# Fitting a nanobody to ribosomal protein bS16

How can a binder cover a helical surface where oily side chains lie among charged and polar ones, without burying polar groups that have no partner? That is the problem at this site on bS16, a protein of the bacterial small ribosomal subunit.

Target sequence: MSVKLRLTRMGNKKRSFFRIVATNTASRRDGRPLEFLGYYNPQVSPADIKIDTDKVQKWMDLGAEMSDTVRSLMKQYAKKADA

Starting nanobody: QVQLQQSGGGLVQAGGSLRLSCAASGRISSGYVMGWFRQAPGKEREFVGGIIWIIDYETYADSVRGRFTISRDDAKATVYLQMNSLKPEDTAVYYCATVRRYSRRIPRAKYDIWGQGTQVTVSS

Computed backbone of the complex, before any changes:
């Protein structure tokens, strides 16, 4: 089983809100995610990002791939902690 | 269990360069944070720079920003500290350290595995 950490859009097309999820890459369609990892709300300024880093580490230790978008959000989340 | 073996260091003239190495004997895997610290005689240990391995996110203390660069070699499980434009005030024992868990607070992570230290001496 291949797992990927990625964003899924929530709400409607005009009000984008995203969940950060672990998903099975072998799924034929956008199936139910394996686990919820956090969220990304770009509609506010600064963007609201919340990530459960323990869960992210768990999946990465199991060999999950991290999408470029999730990696970018992780960097933003880390930079906020340094500030 | 991860253990850290340091190499590099030594004596160099001001304005010179050195590269320090920190090799892990165990697996440096997702979520690990690697930090570089230094301690001059009679002073408290201070953070120099660090990296979150899985996202390739680096941060540096202001005193070294622009002069020091962290890099890594995943195949060798090794992190490097390239120190350029060295000054006498950079003279210290340098340590690498890691924490087995992900921490987004690189300077303040609870580092529980430390390298043995290596002396860097910068003469004027």
């Amino acid at each position: 089983m291949s797992v990927k950490l990625r964003l899924t859009r929530m709400g409607n097309k005009k009000r984008s809100f995203f969940r950060i999820v672990a998903t099975n890459t072998a799924s034929r369609r956008d199936g139910r995610p394996l686990e919820f990892l956090g969220y990304y709300n770009p509609q506010v300024s600064p963007a609201d990002i919340k990530i459960d880093t323990d869960k992210v580490q768990k999946w990465m230790d199991l060999g999950a791939e991290m999408s470029d978008t999730v990696r970018s959000l992780m960097k933003q989340y880390a930079k906020k902690a340094d500030a | 269990q991860v253990q850290l073996q340091q190499s590099g260091g030594g004596l160099v003239q001001a304005g010179g360069s050195l590269r320090l190495s920190c090799a892990a004997s165990g697996r440096i895997s997702s979520g690990y944070v690697m930090g570089w610290f230094r301690q001059a005689p009679g002073k408290e240990r201070e953070f120099v720079g660090g990296i979150i391995w899985i996202i390739d996110y680096e941060t540096y203390a202001d005193s070294v920003r622009g002069r020091f660069t962290i890099s890594r070699d995943d195949a060798k499980a090794t992190v490097y500290l390239q120190m350029n434009s060295l000054k006498p005030e950079d003279t210290a024992v340098y340590y690498c350290a890691t924490v087995r868990r992900y921490s987004r607070r690189i300077p303040r992570a609870k580092y529980d595995i430390w390298g043995q230290g290596t002396q860097v001496t910068v003469s004027s």

Nothing here comes from an experiment: all structures and effects on binding are computed. Residues are numbered sequentially along each chain, not by an antibody scheme.

Initially, the binder's CDR1 loop meets target Met60 and Asp61, CDR2 lies along the helical stretch from target Arg71 to Asp82, and CDR3 spans target Gln57 and Tyr77. Each mutant is compared with its parent, the best design so far.

## 1. R100H/Y102F

What follows from removing a charge and a hydroxyl in CDR3?

Result: The mutant ranks better and becomes the parent. Binder Phe102 keeps tyrosine's packing against target Thr53 and Met74 and its backbone hydrogen bond to target Gln57, while binder position 100 loses its own bond to Gln57. These contacts do not explain the gain.

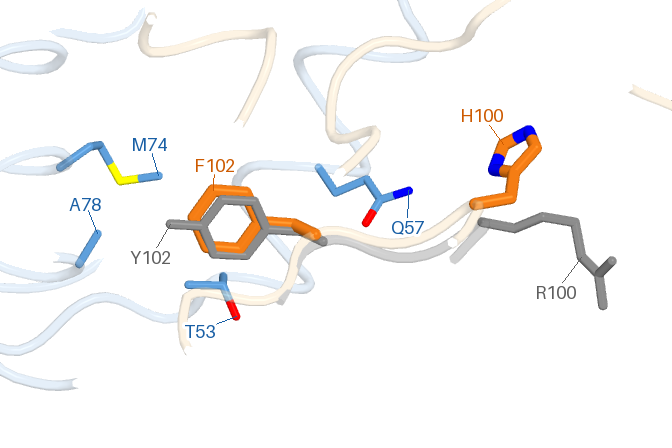
R100H/Y102F near target Thr53, Gln57 and Met74, with old side chains gray, new ones orange and target residues blue. Each close-up shows one of several predicted models, with close polar atoms joined by dashes; the description keeps to bonds found in a majority of the models.

## 2. I52T/Y57I

How does CDR2 respond to two smaller side chains?

Result: Computed binding falls sharply, and no reliable pose emerges. In the parent, binder Ile52 only grazes target Ala78, whereas binder Tyr57 lies against target Lys75, Ala78 and Lys79 and hydrogen-bonds to Asp82. Losing the tyrosine is the likelier cause, though it is not tested alone.

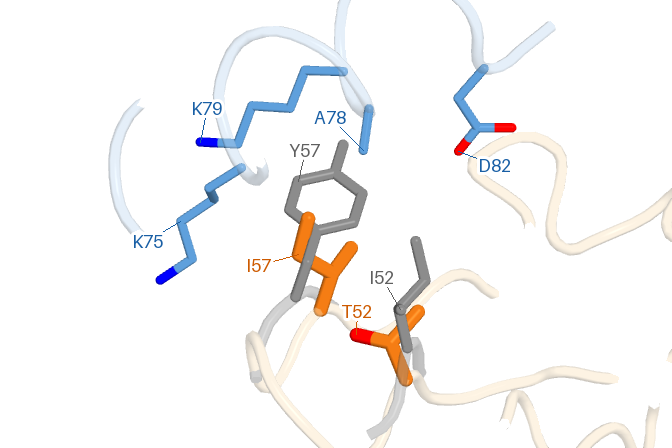
I52T/Y57I beside target Lys75, Ala78, Lys79 and Asp82.

## 3. Y57S/T59S

What do two serines do in CDR2?

Result: The mutant ranks far worse. Binder Ser57 merely brushes target Lys79, and binder Ser59 loses threonine's packing and hydrogen bond with target Asp82. Both retain a hydroxyl, so reach and bulk probably matter.

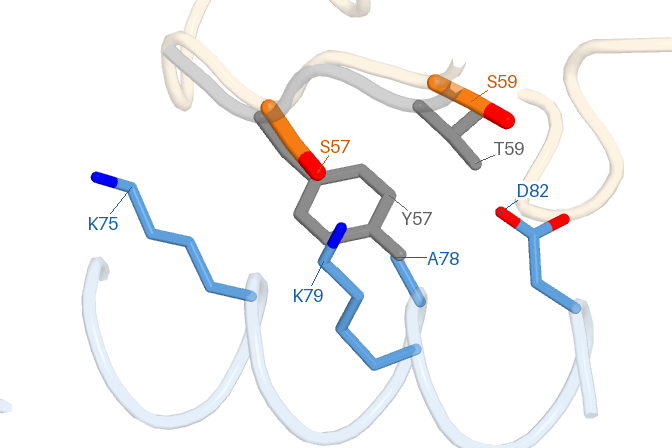
Y57S/T59S beside target Lys75, Ala78, Lys79 and Asp82.

## 4. R101L/R104F

What if two CDR3 arginines become hydrophobic?

Result: The predicted effect is positive, and both replacements are kept. Binder Leu101 gives up a salt bridge to target Asp54. Binder Arg104 lay against target Tyr77, Ala78 and Ala81, bonding to the Tyr77 backbone; Phe104 instead nestles among target Ile51, Thr53, Met74, Tyr77 and Ala78. Covering this largely nonpolar patch plausibly outweighs the lost polar contacts, although either replacement may contribute.

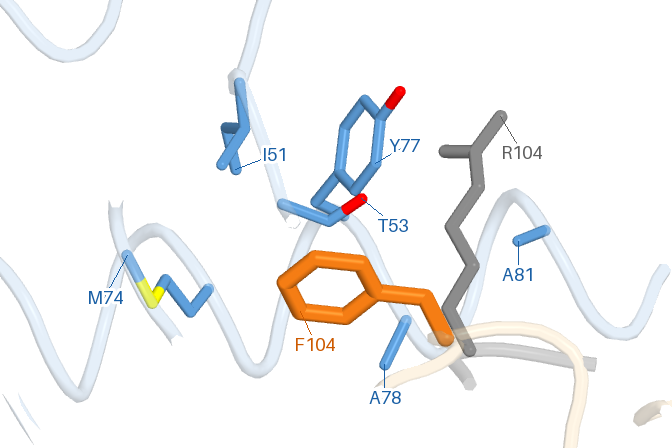
R104F among target Ile51, Thr53, Met74, Tyr77 and Ala78.

## 5. I54L/R105Y

What comes of leucine in CDR2 with tyrosine in CDR3?

Result: The pair is predicted to diminish binding greatly. Binder Leu54 retains isoleucine's contacts with target Met60, Met66 and Arg71, and binder Tyr105 rests on target Ala81, which arginine hardly reached. The contacts offer no clear reason for the loss.

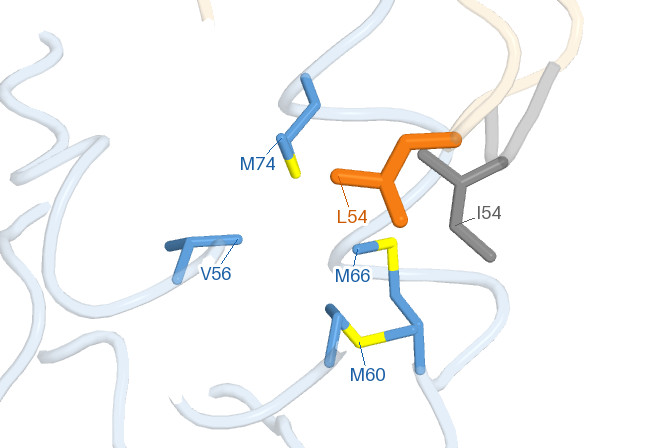
I54L near target Val56, Met60, Met66 and Met74.

## 6. H100R

What happens when arginine returns to this CDR3 position?

Result: Computed binding goes up, making this the parent. Either residue hydrogen-bonds through its backbone to target Gln57. Elsewhere, binder Phe102 gains packing against target Val56, and binder Ser29 loses a hydrogen bond to target Asp61. The benefit may be indirect, through loop shape.

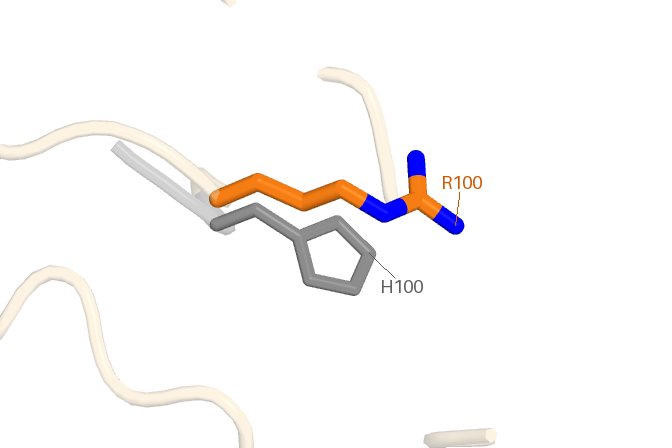
H100R, with no target residue near enough to be drawn.

## 7. R105H

How does histidine fare farther along CDR3?

Result: It ranks far worse. Binder His105 adds packing and a hydrogen bond to the backbone of target Ala81, which arginine only skimmed. However, binder Tyr32 in CDR1 loses contacts with target Gln57 and Met60, suggesting that a local gain unsettles another loop.

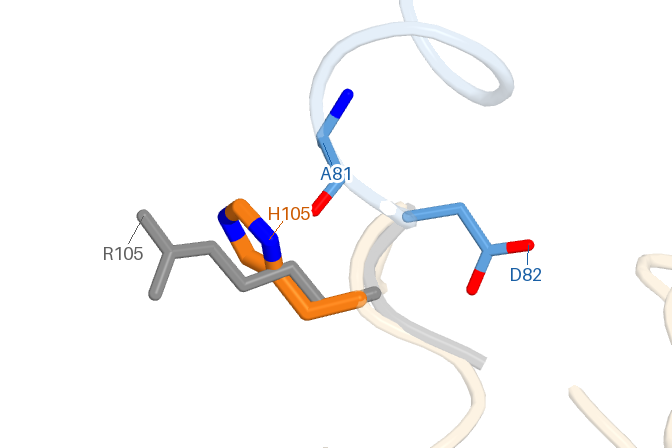
R105H beside target Ala81 and Asp82.

## 8. S30T/F102I

What do beta-branched residues bring to CDR1 and CDR3?

Result: The predicted effect is strongly negative. Binder Ile102 keeps phenylalanine's partners, target Thr53, Val56 and Gln57, but binder Thr30 loses serine's backbone bond to Gln57. Binder Tyr32 also loses bonds to the target backbone, so a disturbed CDR1 may contribute.

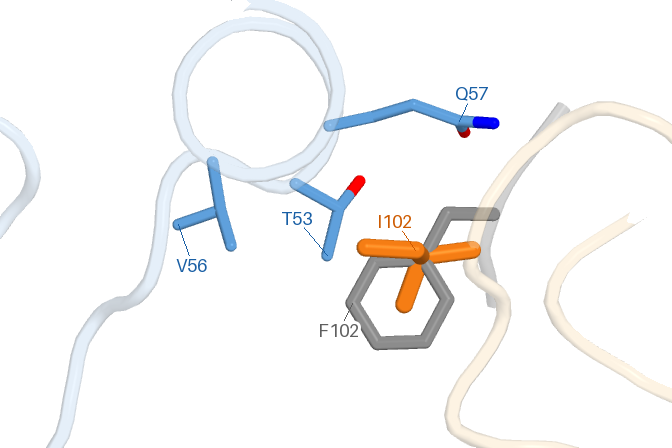
F102I against target Thr53, Val56 and Gln57.

## 9. S30G/F104A

What if those same loops each have a side chain trimmed?

Result: Computed binding drops steeply. Binder Ala104 still touches target Tyr77 and Ala78 but no longer reaches Ile51, Thr53 or Met74, and binder Gly30 loses the bond to target Gln57. The uncovered nonpolar patch is probably part of the cost.

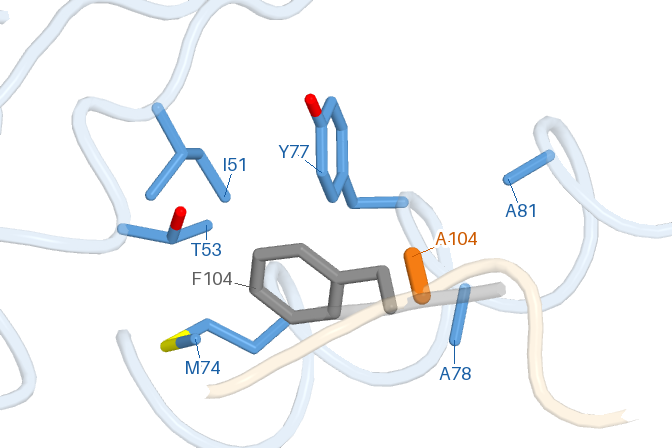
F104A among target Ile51, Thr53, Met74, Tyr77 and Ala78.

## 10. I55Q

How does an amide compare with isoleucine in CDR2?

Result: The mutant ranks far worse and has no dependable pose. Binder Ile55 sits among target Met66, Arg71, Met74 and Lys75. Methionines and the hydrocarbon stems of basic residues make oily surroundings, which presumably cannot repay glutamine for shedding water.

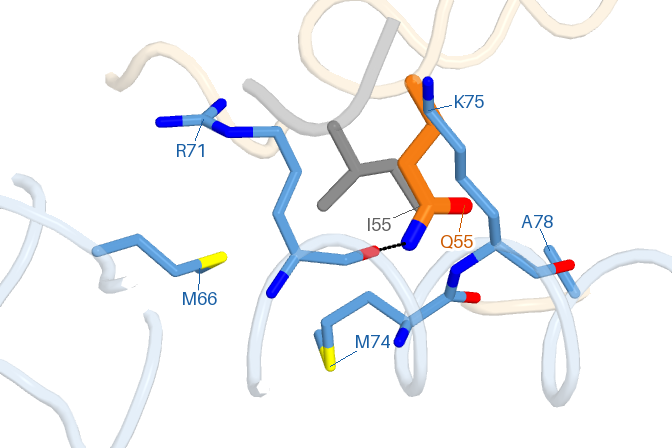
I55Q among target Met66, Arg71, Met74 and Lys75.

## 11. I28T/R105H

What if the CDR3 histidine comes with a CDR1 threonine?

Result: The predicted effect is negative. Binder position 28 makes no lasting target contact before or after, while binder His105 again settles against target Ala81. The contacts do not account for the decline, which is milder than with R105H alone.

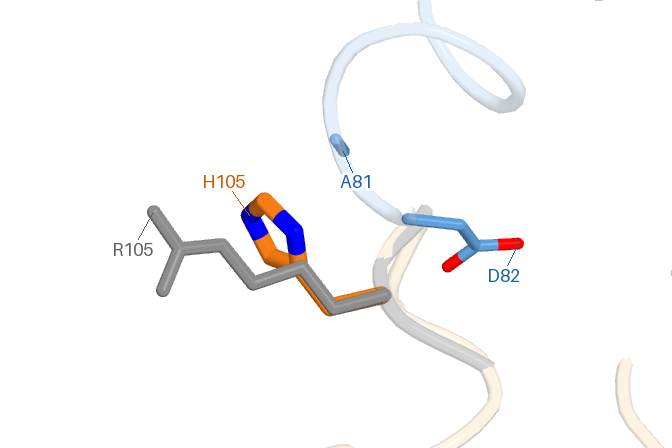
R105H near target Ala81 and Asp82.

## 12. I54M/I55Q

What happens when neighboring CDR2 isoleucines become longer and more flexible?

Result: Computed binding goes far down, leaving the pose uncertain. In the parent, binder Ile54 touches target Met60, and binder Ile55 covers target Met66 and Met74. I55Q alone is similarly costly, so methionine offers no evident rescue.

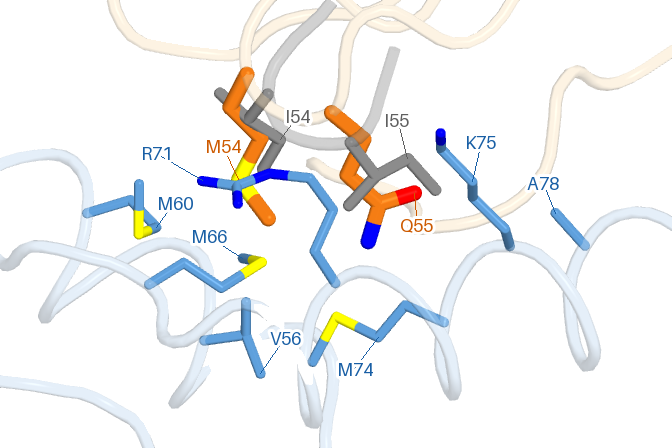
I54M/I55Q laid onto the earlier design's pose, near target Met60, Met66, Arg71 and Met74.

## 13. L101Y/F104Y

How do two tyrosines fare in CDR3?

Result: They are predicted to diminish binding markedly. Binder Tyr101 lacks even leucine's glancing contact with target Gln57. Binder Tyr104 keeps target Thr53, Met74 and Tyr77 but loses Ile51 and Ala78, perhaps because its hydroxyl suits the nonpolar patch poorly.

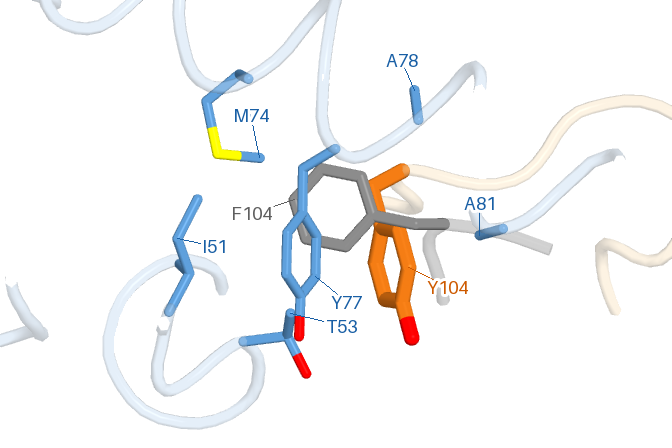
F104Y among target Ile51, Thr53, Met74, Tyr77 and Ala78.

## 14. Y32F/F104Y

What if CDR1 gives up a hydroxyl and CDR3 gains one?

Result: This mutant ranks far worse. Binder Tyr32 lies against target Gln57, Met60 and Asp61, hydrogen-bonding to Asp61 and the backbone of Met60 and Asp61; Phe32 only grazes Gln57. Binder Tyr104 again misses target Ile51. Both replacements may carry a cost.

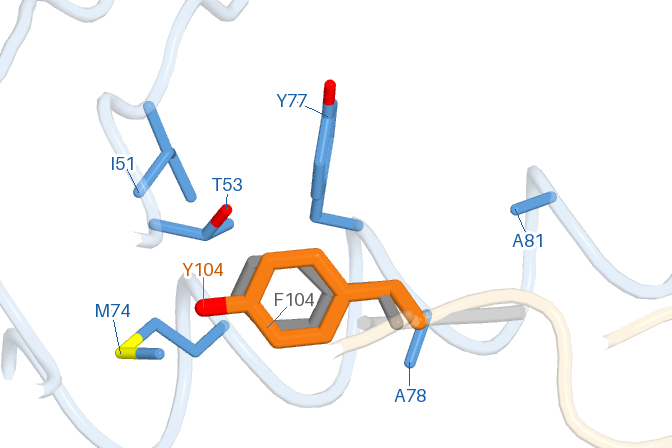
F104Y near target Ile51, Met74 and Tyr77.

## 15. Y32L/F102S

What follows when CDR1 and CDR3 each shed a ring?

Result: The predicted effect is large and negative. Binder Leu32 touches target Gln57 and Met60 without tyrosine's hydrogen bonds. Binder Ser102 exchanges phenylalanine's contacts with target Thr53, Val56 and Gln57 for a backbone bond to Thr53, probably poor compensation.

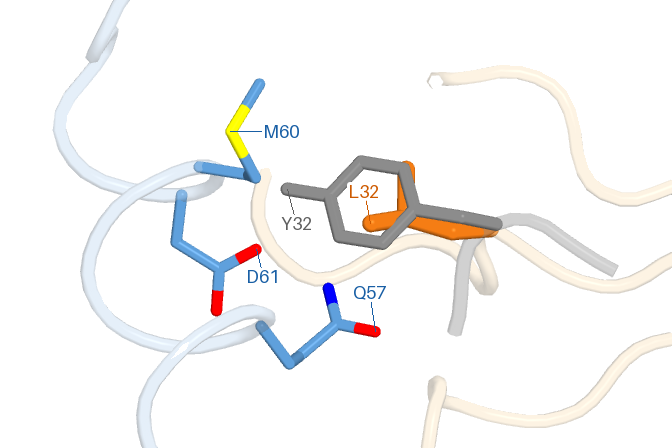
Y32L beside target Gln57, Met60 and Asp61.

## 16. I55Y/I106N

How do tyrosine in CDR2 and asparagine in CDR3 compare with isoleucines?

Result: Computed binding falls substantially. Binder Tyr55 keeps isoleucine's packing partners, but binder Asn106 loses a backbone bond to target Asp82, and binder Tyr32 loses contacts with target Gln57 and Met60. Either replacement could be shifting the fit.

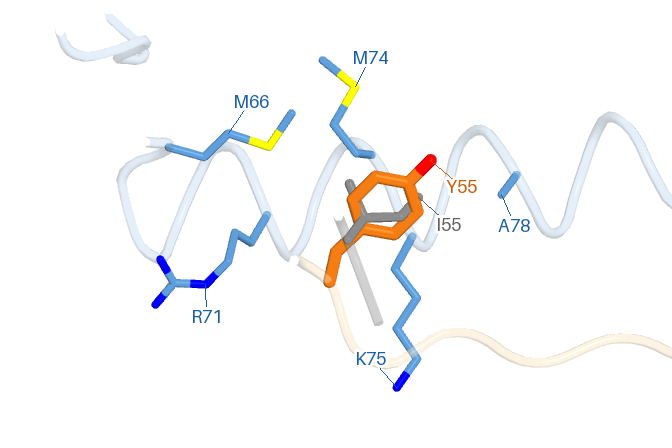
I55Y among target Met66, Arg71, Met74 and Lys75.

## 17. D56P/P107A

What if a proline enters CDR2 and another leaves CDR3?

Result: The mutant ranks far worse. Binder Pro56, like aspartate, hardly touches target Lys75, while binder Ala107 loses proline's packing against target Asp82. Binder Tyr32 loses contacts too, possibly because altered backbone flexibility repositions the loops.

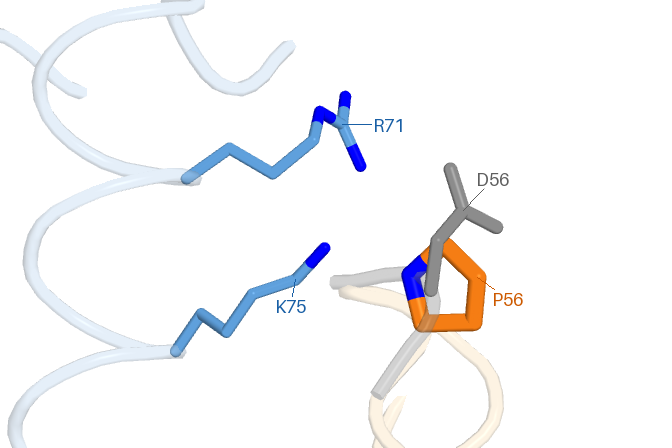
D56P near target Arg71 and Lys75.

## What this target wants

The best design is mutant 6, which carries R101L/Y102F/R104F and ranks far better than the start, with a confidently predicted interface.

Final sequence: QVQLQQSGGGLVQAGGSLRLSCAASGRISSGYVMGWFRQAPGKEREFVGGIIWIIDYETYADSVRGRFTISRDDAKATVYLQMNSLKPEDTAVYYCATVRLFSFRIPRAKYDIWGQGTQVTVSS

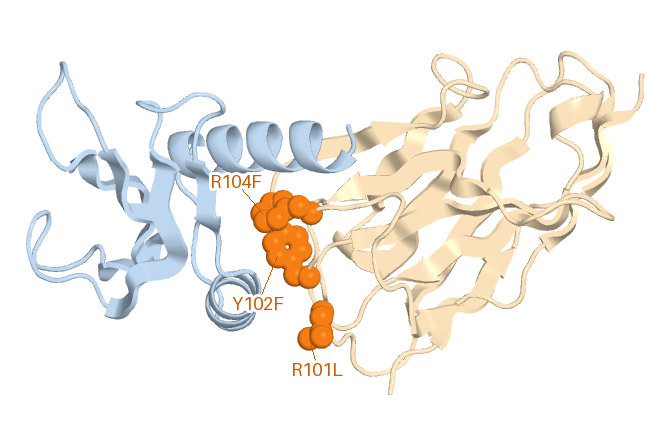
The final complex, with the target pale blue, the binder pale orange and side chains that differ from the start as orange spheres.

The predictions favor a hydrophobic center: binder Phe104 reaching target Ile51 and Met74, binder Phe102 against target Thr53 and Val56, and binder Ile55 against target Met66 and Met74. Around it, they favor rings that both pack and hydrogen-bond, with binder Tyr32 at target Asp61 and binder Tyr57 at target Asp82. Backbone bonds from binder Ser30, Arg100 and Phe102 to target Gln57, and from binder Ile106 to target Asp82, support this arrangement.

Single replacements argue against glutamine at binder position 55 and histidine at 100 or 105. Paired replacements, less conclusively, argue against shrinking Phe104 or giving it a hydroxyl, removing the rings at 32, 57 or 102, and moving prolines. The predictions also disfavor new contacts that come at the expense of those made by binder Tyr32.